# Mutating a minibinder against a Clostridium PTS sugar transporter subunit IIB

The target is subunit IIB of a PTS sugar transporter from Clostridium.

Target sequence: MKIIIFCAAGNTARLLVEKMEIEAEARGLDIYIKIFLEGQIEKQVDELDLVLIAPEIAYILPKVKEIYEPEGIPVDVISAVDFSVVNGEKVLNFALDLLEEKEIYC

Starting minibinder sequence: HHFNHREIEEEKKILREMIGELNKAKDKVLEKIERRERRKRERAARGGGGENEEEERELERLYREALELFLMIMALHQMIHELSEIEAAL

This is the structural model for those sequences.
């Protein structure tokens, strides 16, 4: 599965991705996560499954939804609680829940 | 209540500097959390089952501190966004 995370500058998103990848490997899940900055909201990756937004830039949500939701790609904001402490397990669970909702729709 | 482009950019610079300092403080808290979580995992791996209520309270305090710092960072990002919208209307 392919995931994009939009974030502000800083280390938190990169640390979060590392924790998510460790958790996914432990579960035997094959995931690919790319990090982009706020200014890079144009469509970046073919065969994208999910877009997540770091909570400190949640204000871009409407614009990101305009770009990706017409393509059948869910978009949502990561919990401030889980992002702030780099909780890779809970954010991975959140991502999987969004993908389950997509499968039901399709 | 009077803003021009130079005044807006000066204020944005101050807010970015504050975000930088808060990020440094949050990184230090995250390091403390990681060290305590690592020790906790190492104790569990050795079969030492004793949990310490004081260590759990301190870990909870560190998690709360990380969240509080992040909420301040979020607020500063929102302020920069609002200033950018004002500047675009000039």
């Amino acid at each position: 599965m392919k995931i994009i995370i939009f974030c502000a500058a800083g280390n938190t998103a990169r640390l979060l991705v590392e924790k998510m990848e460790i958790e996914a490997e432990a579960r035997g899940l094959d995931i690919y996560i790319k990090i982009f900055l706020e200014g890079q909201i144009e469509k970046q990756v073919d065969e994208l499954d999910l877009v997540l937004i770091a909570p400190e830039i949640a204000y871009i949500l409407p614009k990101v939804k305009e770009i990706y939701e017409p393509e059948g790609i869910p978009v949502d904001v990561i919990s401030a609680v889980d992002f702030s402490v780099v909780n890779g397990e809970k954010v991975l669970n959140f991502a999987l829940d969004l993908l389950e909702e997509k499968e039901i729709y399709c | 209540h009077h803003f021009n482009h130079r005044e807006i950019e000066e204020e944005k610079k101050i807010l970015r500097e504050m975000i930088g300092e808060l990020n440094k403080a949050k990184d230090k808290v995250l390091e403390k959390i990681e060290r305590r979580e690592r020790r906790k995992r190492e104790r569990a791996a050795r079969g030492g089952g004793g949990e310490n209520e004081e260590e759990e309270r301190e870990l909870e305090r560190l998690y709360r501190e990380a969240l509080e710092l992040f909420l301040m960072i979020m607020a500063l990002h929102q302020m920069i966004h609002e200033l950018s919208e004002i500047e675009a209307a000039l």

Every structure and binding outcome here comes from computation, with no experimental measurement behind it.

## Round 1: Met74 to Val

Judged against the starting design, the Met74 to Val variant's predicted hold on the target is neither firmer nor looser. From the binder's second helix, methionine reaches the target's Pro55, Glu56 and Ala80, while the shorter valine reaches only Glu56. The binder's Asp27 also loses its hydrogen bond to target Asn11. These contacts seem dispensable here, but nothing is gained, so the starting sequence remains the working design.

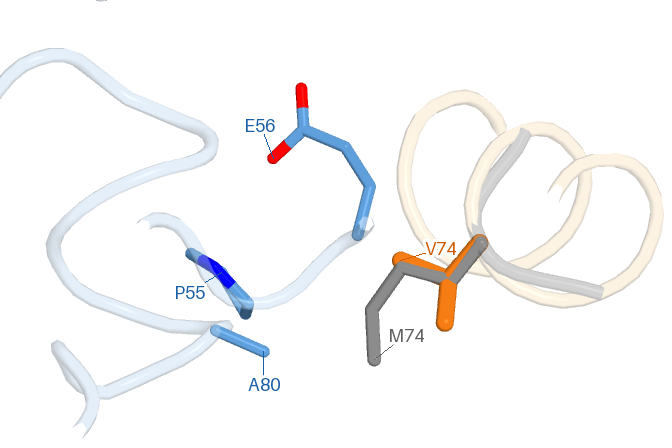
Met74 to Val, with the old side chain in gray, the new one in orange and target residues Pro55, Glu56 and Ala80 in blue. The close-ups each come from a single predicted structure, whose polar contacts are dashed; a bond that most other predictions lack is treated as absent in the text.

## Round 2: Glu34 to Tyr

The Glu34 to Tyr mutant should bind less avidly than the working design, according to the prediction. Glutamate, in the binder's first helix, forms a salt bridge with target Lys19. Tyrosine rests against that lysine but offers no opposite charge, which probably explains the decline. The binder's Lys26 also stops packing against target Ser84. Glu34 stays.

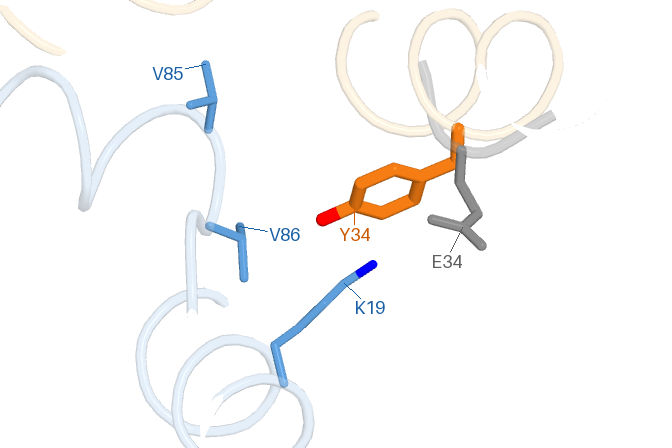
Glu34 to Tyr, shown with target Lys19, Val85 and Val86.

## Round 3: Lys26 to Phe

Lys26 to Phe hurts predicted binding. This first-helix lysine donates hydrogen bonds to the target's Thr12 and the backbone of its Ser84, and also lies against that serine. Phenylalanine touches both residues but has no donor in its side chain. The site appears to need polar bonding as well as filled space, and the lysine is retained.

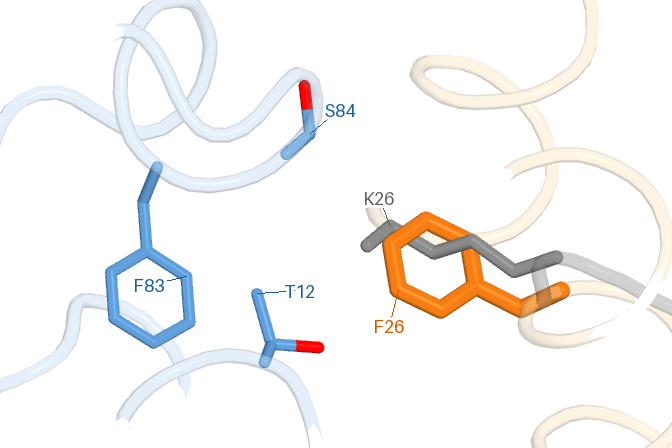
Lys26 to Phe beside target Thr12, Phe83 and Ser84.

## Round 4: His77 to Tyr

His77 to Tyr, compared with the working design, is predicted to reduce affinity. Histidine sits in the second helix against target Glu56. Tyrosine keeps that contact, reaches target Ala8 and hydrogen-bonds to the backbone of target Ala9, while the binder's Asp27 loses its bond to target Asn11. That bond vanished harmlessly in round 1, so the contacts do not readily explain the decline. The mutation is dropped.

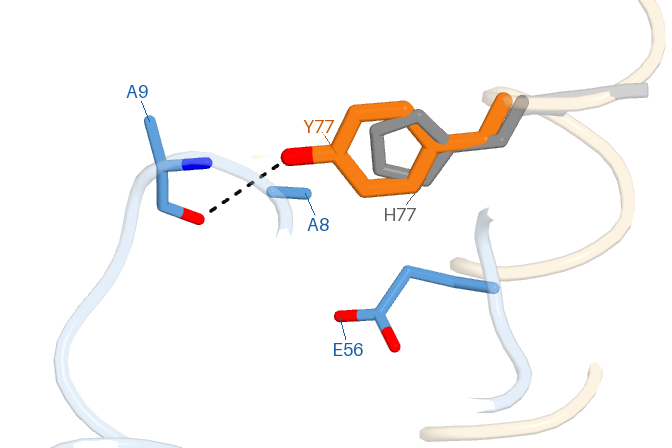
His77 to Tyr with target Ala8, Ala9 and Glu56.

## Round 5: Leu30 to Arg

Once Leu30 to Arg is in the sequence, affinity is expected to be lower. Leucine, in the first helix, lies against the target's Val85 and Val86, and arginine keeps only Val86. One helical turn away, the binder's Lys26 loses its hold on target Thr12 and Ser84. A long, positive neighbor may be displacing the lysine, which round 3 suggests would be costly. The working design keeps Leu30.

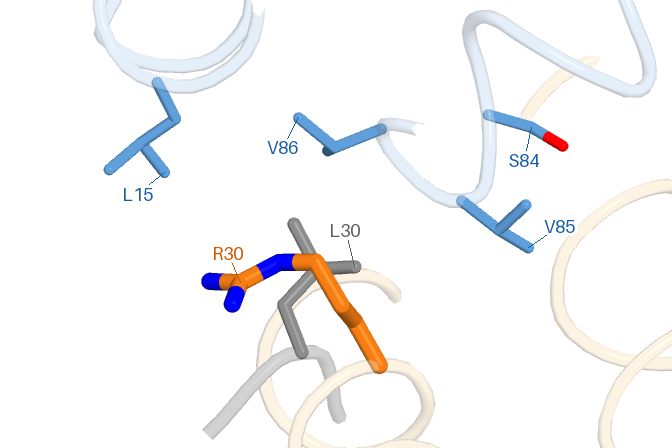
Leu30 to Arg near target Leu15, Ser84, Val85 and Val86.

## Round 6: His81 to Met

His81 to Met appears strongly detrimental to predicted binding. Histidine, late in the second helix, leans on target Tyr59, and so does methionine. The contacts alone therefore leave the large drop unexplained, though a flat, polar ring may suit the tyrosine in a way that a flexible, nonpolar chain cannot. Methionine is not adopted.

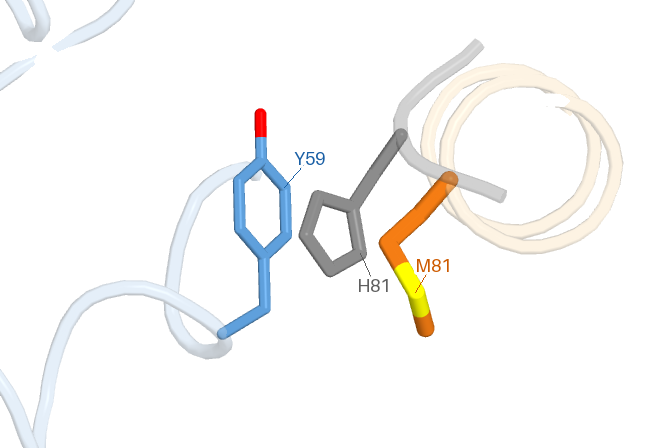
His81 to Met next to target Tyr59.

## Round 7: His77 to Asn

Against the working design, the His77 to Asn variant has a looser modelled hold on the target. Both side chains touch target Glu56, so no lost partner accounts for the result. Asparagine mimics some of histidine's polarity but lacks its ring. Since the larger tyrosine also falls short, histidine's particular size and shape may matter, and it stays.

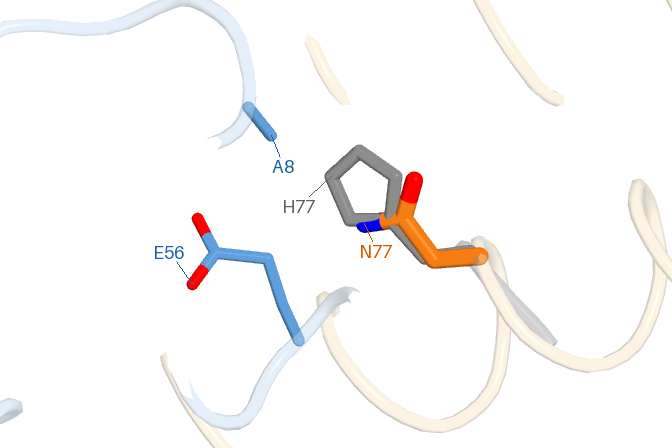
His77 to Asn alongside target Ala8 and Glu56.

## Round 8: Glu34 to Asp

The Glu34 to Asp mutant is expected to bind about as well as the working design. Aspartate is one methylene group shorter, yet it preserves the salt bridge to target Lys19. Taken with round 2, this suggests that charge matters more than exact reach here. With no gain, Glu34 remains.

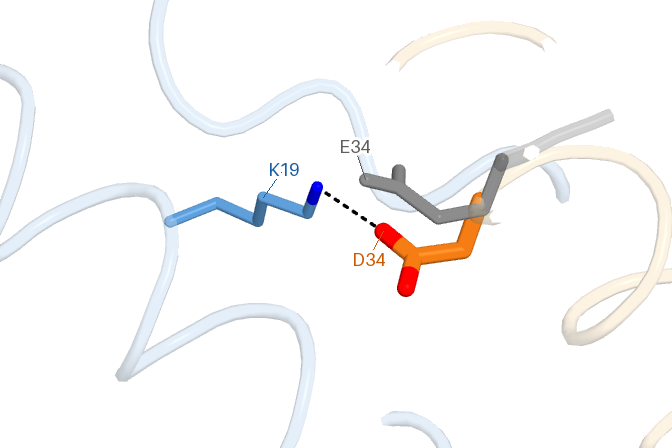
Glu34 to Asp with target Lys19.

## Round 9: Phe70 to Lys

Phe70 to Lys badly hurts computed binding. From the second helix, phenylalanine nestles among the target's Pro55, Glu56, Ala80, Phe83 and Ser84. With lysine, the complex cannot be modelled reliably enough to read new contacts. A thin, charged chain is probably a poor substitute for a broad ring in this largely nonpolar patch, even with a glutamate nearby. The mutation is discarded.

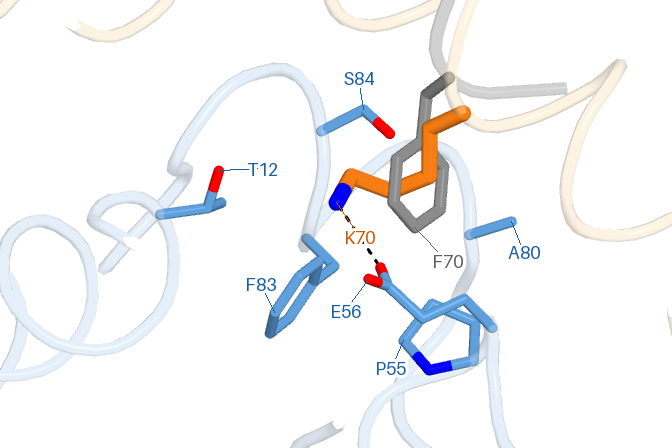
Phe70 to Lys amid target Thr12, Pro55, Glu56, Ala80, Phe83 and Ser84.

## Round 10: Met74 to Trp

Met74 to Trp is predicted to reduce affinity relative to the working design. Tryptophan keeps methionine's contacts with target Glu56 and Ala80, and trades packing against target Pro55 for a hydrogen bond to its backbone. Elsewhere, the binder's Asp27 settles against target Asn11, while its Leu67 parts from target Val81. As the smaller valine is tolerated, the bulky indole may be shifting how the helix sits. Met74 is kept.

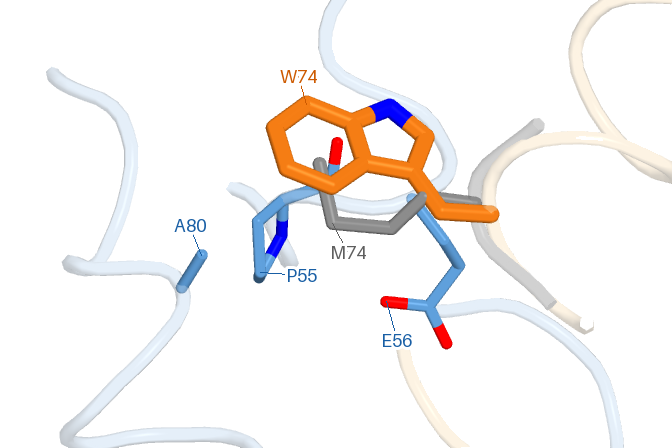
Met74 to Trp with target Pro55, Glu56 and Ala80.

## Round 11: Leu30 to Met

With Leu30 to Met in the sequence, predicted affinity is essentially unchanged. Methionine covers the target's Val85 and Val86 as leucine does. It is uncharged and similar in size and, unlike arginine, leaves the contacts of the binder's Lys26 intact. The working design does not change.

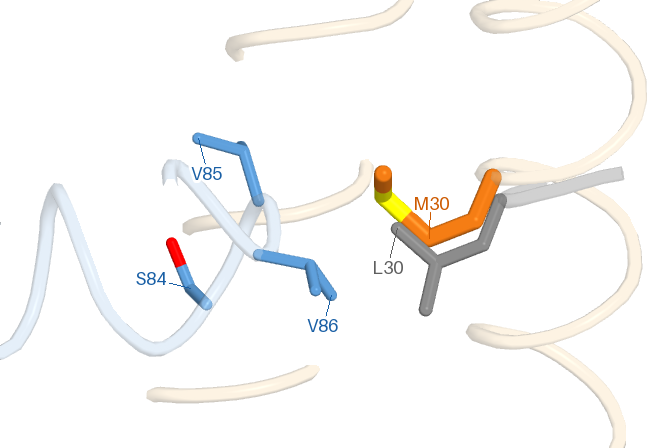
Leu30 to Met beside target Ser84, Val85 and Val86.

## Round 12: His81 to Leu

His81 to Leu appears highly detrimental to binding in the model. Histidine rests on target Tyr59, but the leucine variant has no dependable placement on the target, so its contacts are unknown. With methionine also faring poorly, hydrophobic bulk seems insufficient here. Histidine stays, although these rounds cannot tell whether its ring or its polarity matters more.

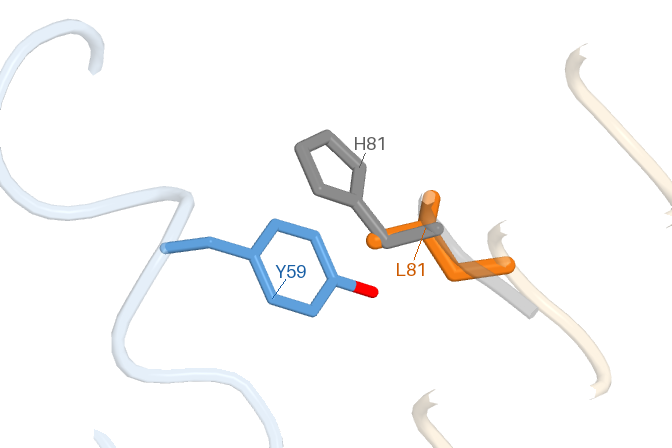
His81 to Leu near target Tyr59.

## Round 13: His77 to Lys

Judged against the working design, the His77 to Lys variant's predicted hold is far looser. Histidine's neighbor is target Glu56, so a salt bridge might seem within reach, yet the binder's position becomes too uncertain to interpret. Like tyrosine and asparagine, lysine may lack the compact ring shape that fits this spot. His77 is retained.

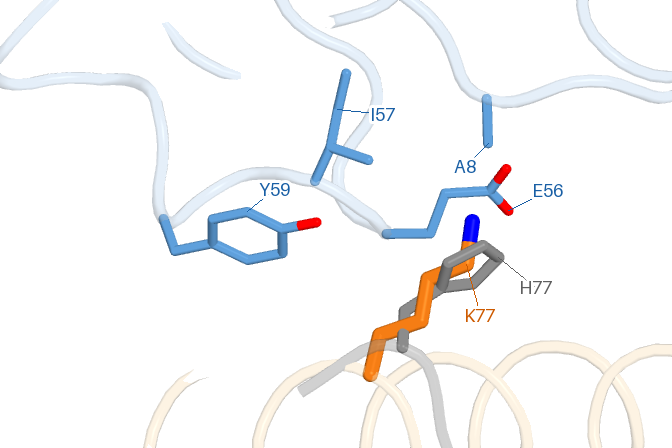
His77 to Lys with target Ala8, Glu56, Ile57 and Tyr59.

## Round 14: Lys40 to Glu

The Lys40 to Glu mutant is expected to bind more avidly than the working design. Neither side chain at this first-helix position makes lasting contact with the target. However, the binder's Glu37, about a turn away, gains a salt bridge to target Lys19. Lys40 may have been holding Glu37 within its own helix, or the charge reversal may make the region more attractive to the target's lysine. The mutation is carried forward into the working design.

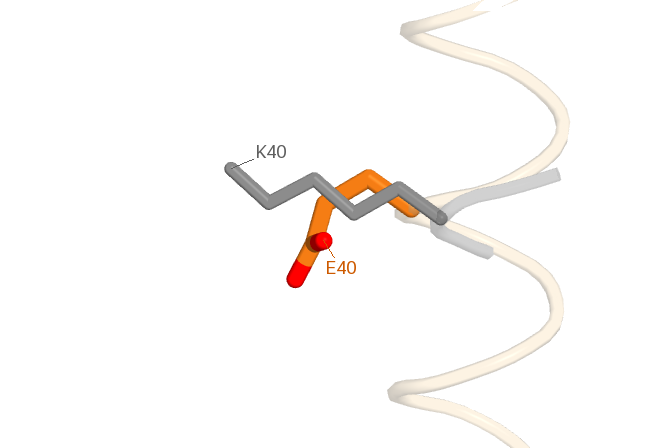
Lys40 to Glu, with no target residue close enough to be drawn.

## Round 15: Glu37 to Trp

Glu37 to Trp severely hurts predicted binding relative to the working design, which now carries Glu40. The first-helix glutamate's salt bridge to target Lys19 gives way to a tryptophan contact with target Val86. That nonpolar contact seems a poor exchange for the charge pair, echoing round 2. Glu37 stays.

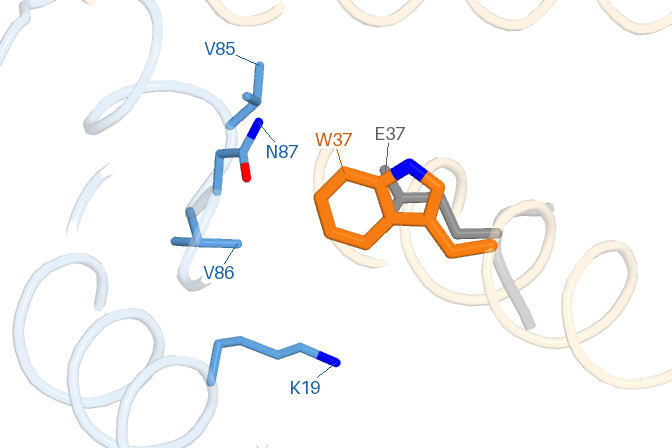
Glu37 to Trp near target Lys19, Val85, Val86 and Asn87.

## Round 16: Leu30 to Gly

Leu30 to Gly is predicted to roughly preserve the working design's affinity. Glycine has no side chain, and the contacts with target Val85 and Val86 disappear. That packing thus seems to contribute little, supporting the idea that arginine's harm comes from disturbing the binder's Lys26. Glycine, which generally destabilizes helices, brings no gain and is not adopted.

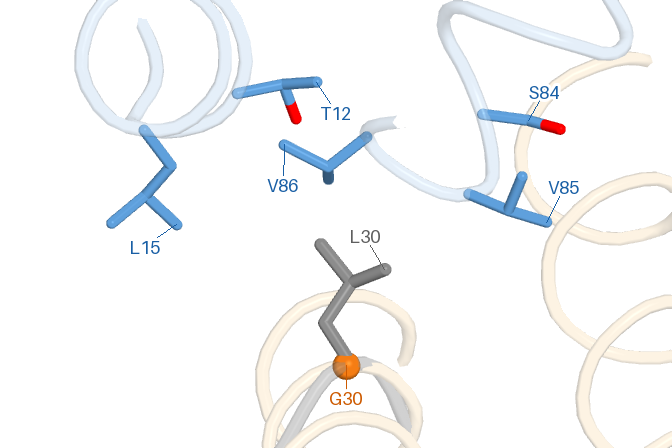
Leu30 to Gly with target Thr12, Leu15, Ser84, Val85 and Val86.

## Round 17: Ala66 to Thr

Once Ala66 to Thr is introduced, computed affinity is lower. Alanine, in the second helix, only grazes the target's Ser84 and Val85, whereas threonine presses against both. The added contact may amount to crowding, and threonine's branching near the backbone also suits a helix less well. The working design keeps alanine.

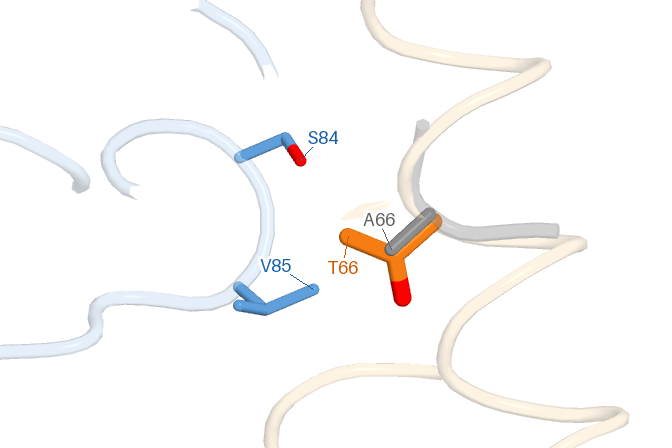
Ala66 to Thr beside target Ser84 and Val85.

## Round 18: Phe70 to Tyr

Phe70 to Tyr appears beneficial to predicted binding. Tyrosine retains the ring's contacts with the target's Pro55, Glu56, Ala80, Phe83 and Ser84, and adds hydrogen bonds to both the backbone and side chain of Glu56. The gain probably comes from its hydroxyl, which supplies polarity without giving up the aromatic surface that lysine lacks. Tyr70 joins Glu40 in the working design.

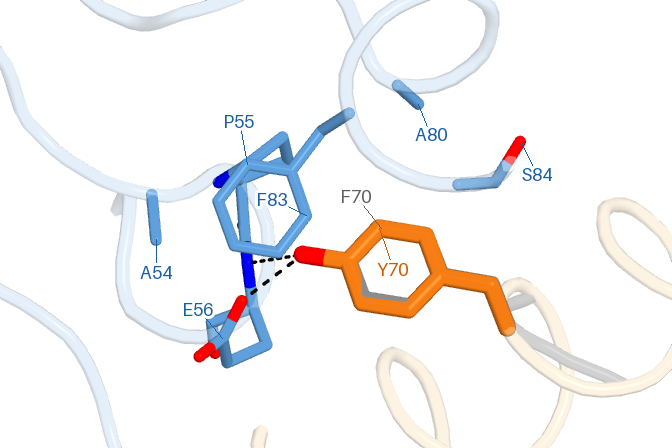
Phe70 to Tyr amid target Ala54, Pro55, Glu56, Ala80, Phe83 and Ser84.

## Round 19: Glu82 to Asp

Beside the working design, the Glu82 to Asp variant's predicted hold is neither firmer nor looser. Neither residue at this second-helix position consistently touches the target, and the charge is conserved, so little effect is unsurprising. Glu82 remains.

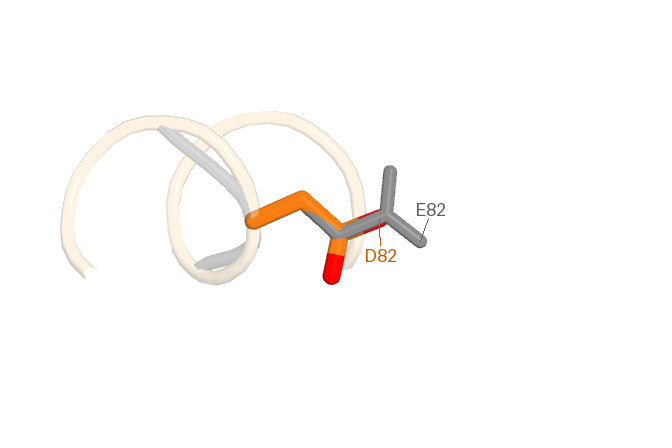
Glu82 to Asp, with no target residue near enough to show.

## The final design

The best design overall carries Lys40 to Glu and Phe70 to Tyr. It is predicted to bind far better than the starting design, and its interface is modelled with confidence.

Final sequence: HHFNHREIEEEKKILREMIGELNKAKDKVLEKIERRERRERERAARGGGGENEEEERELERLYREALELYLMIMALHQMIHELSEIEAAL

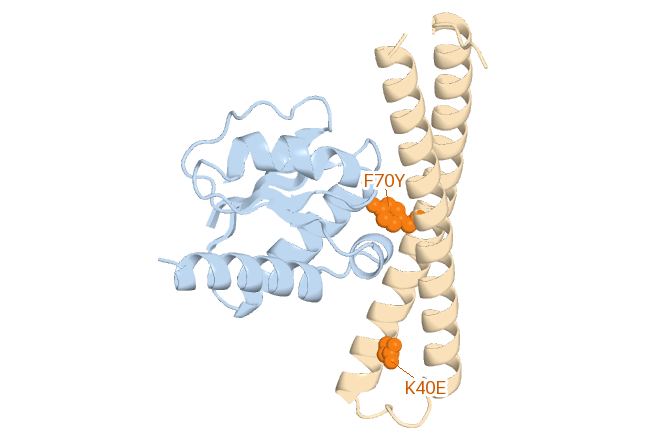
The final complex, with the target in pale blue, the binder in pale orange and the side chains that differ from the start as orange spheres.

## What this target wants from a binder

On the binder's second helix, the predictions favor an aromatic ring at position 70, best as a tyrosine that bonds to target Glu56. They favor histidine at 77 and 81, against target Glu56 and Tyr59, over every replacement tried. Position 66 does better small, and 74 accepts methionine or valine. The binder's Tyr63 and Leu67 touch target Val85 and Val81, but remain untested.

On the first helix, the predictions favor Lys26 bonding to target Thr12 and Ser84, and an acidic partner for target Lys19. That partner is the binder's Glu34 at the start and its Glu37 at the end, apparently helped by Glu40 from outside the interface. Position 30 tolerates leucine, methionine or glycine.

The predictions disfavor aromatic replacements for the binder's Lys26 or its salt-bridging glutamates, positive side chains at 30, 70 or 77, aliphatic ones at 81, and extra bulk at 66 or 74. New contacts are no guarantee of better predicted binding, and the favored mutations add a salt bridge or hydrogen bonds while keeping the existing packing.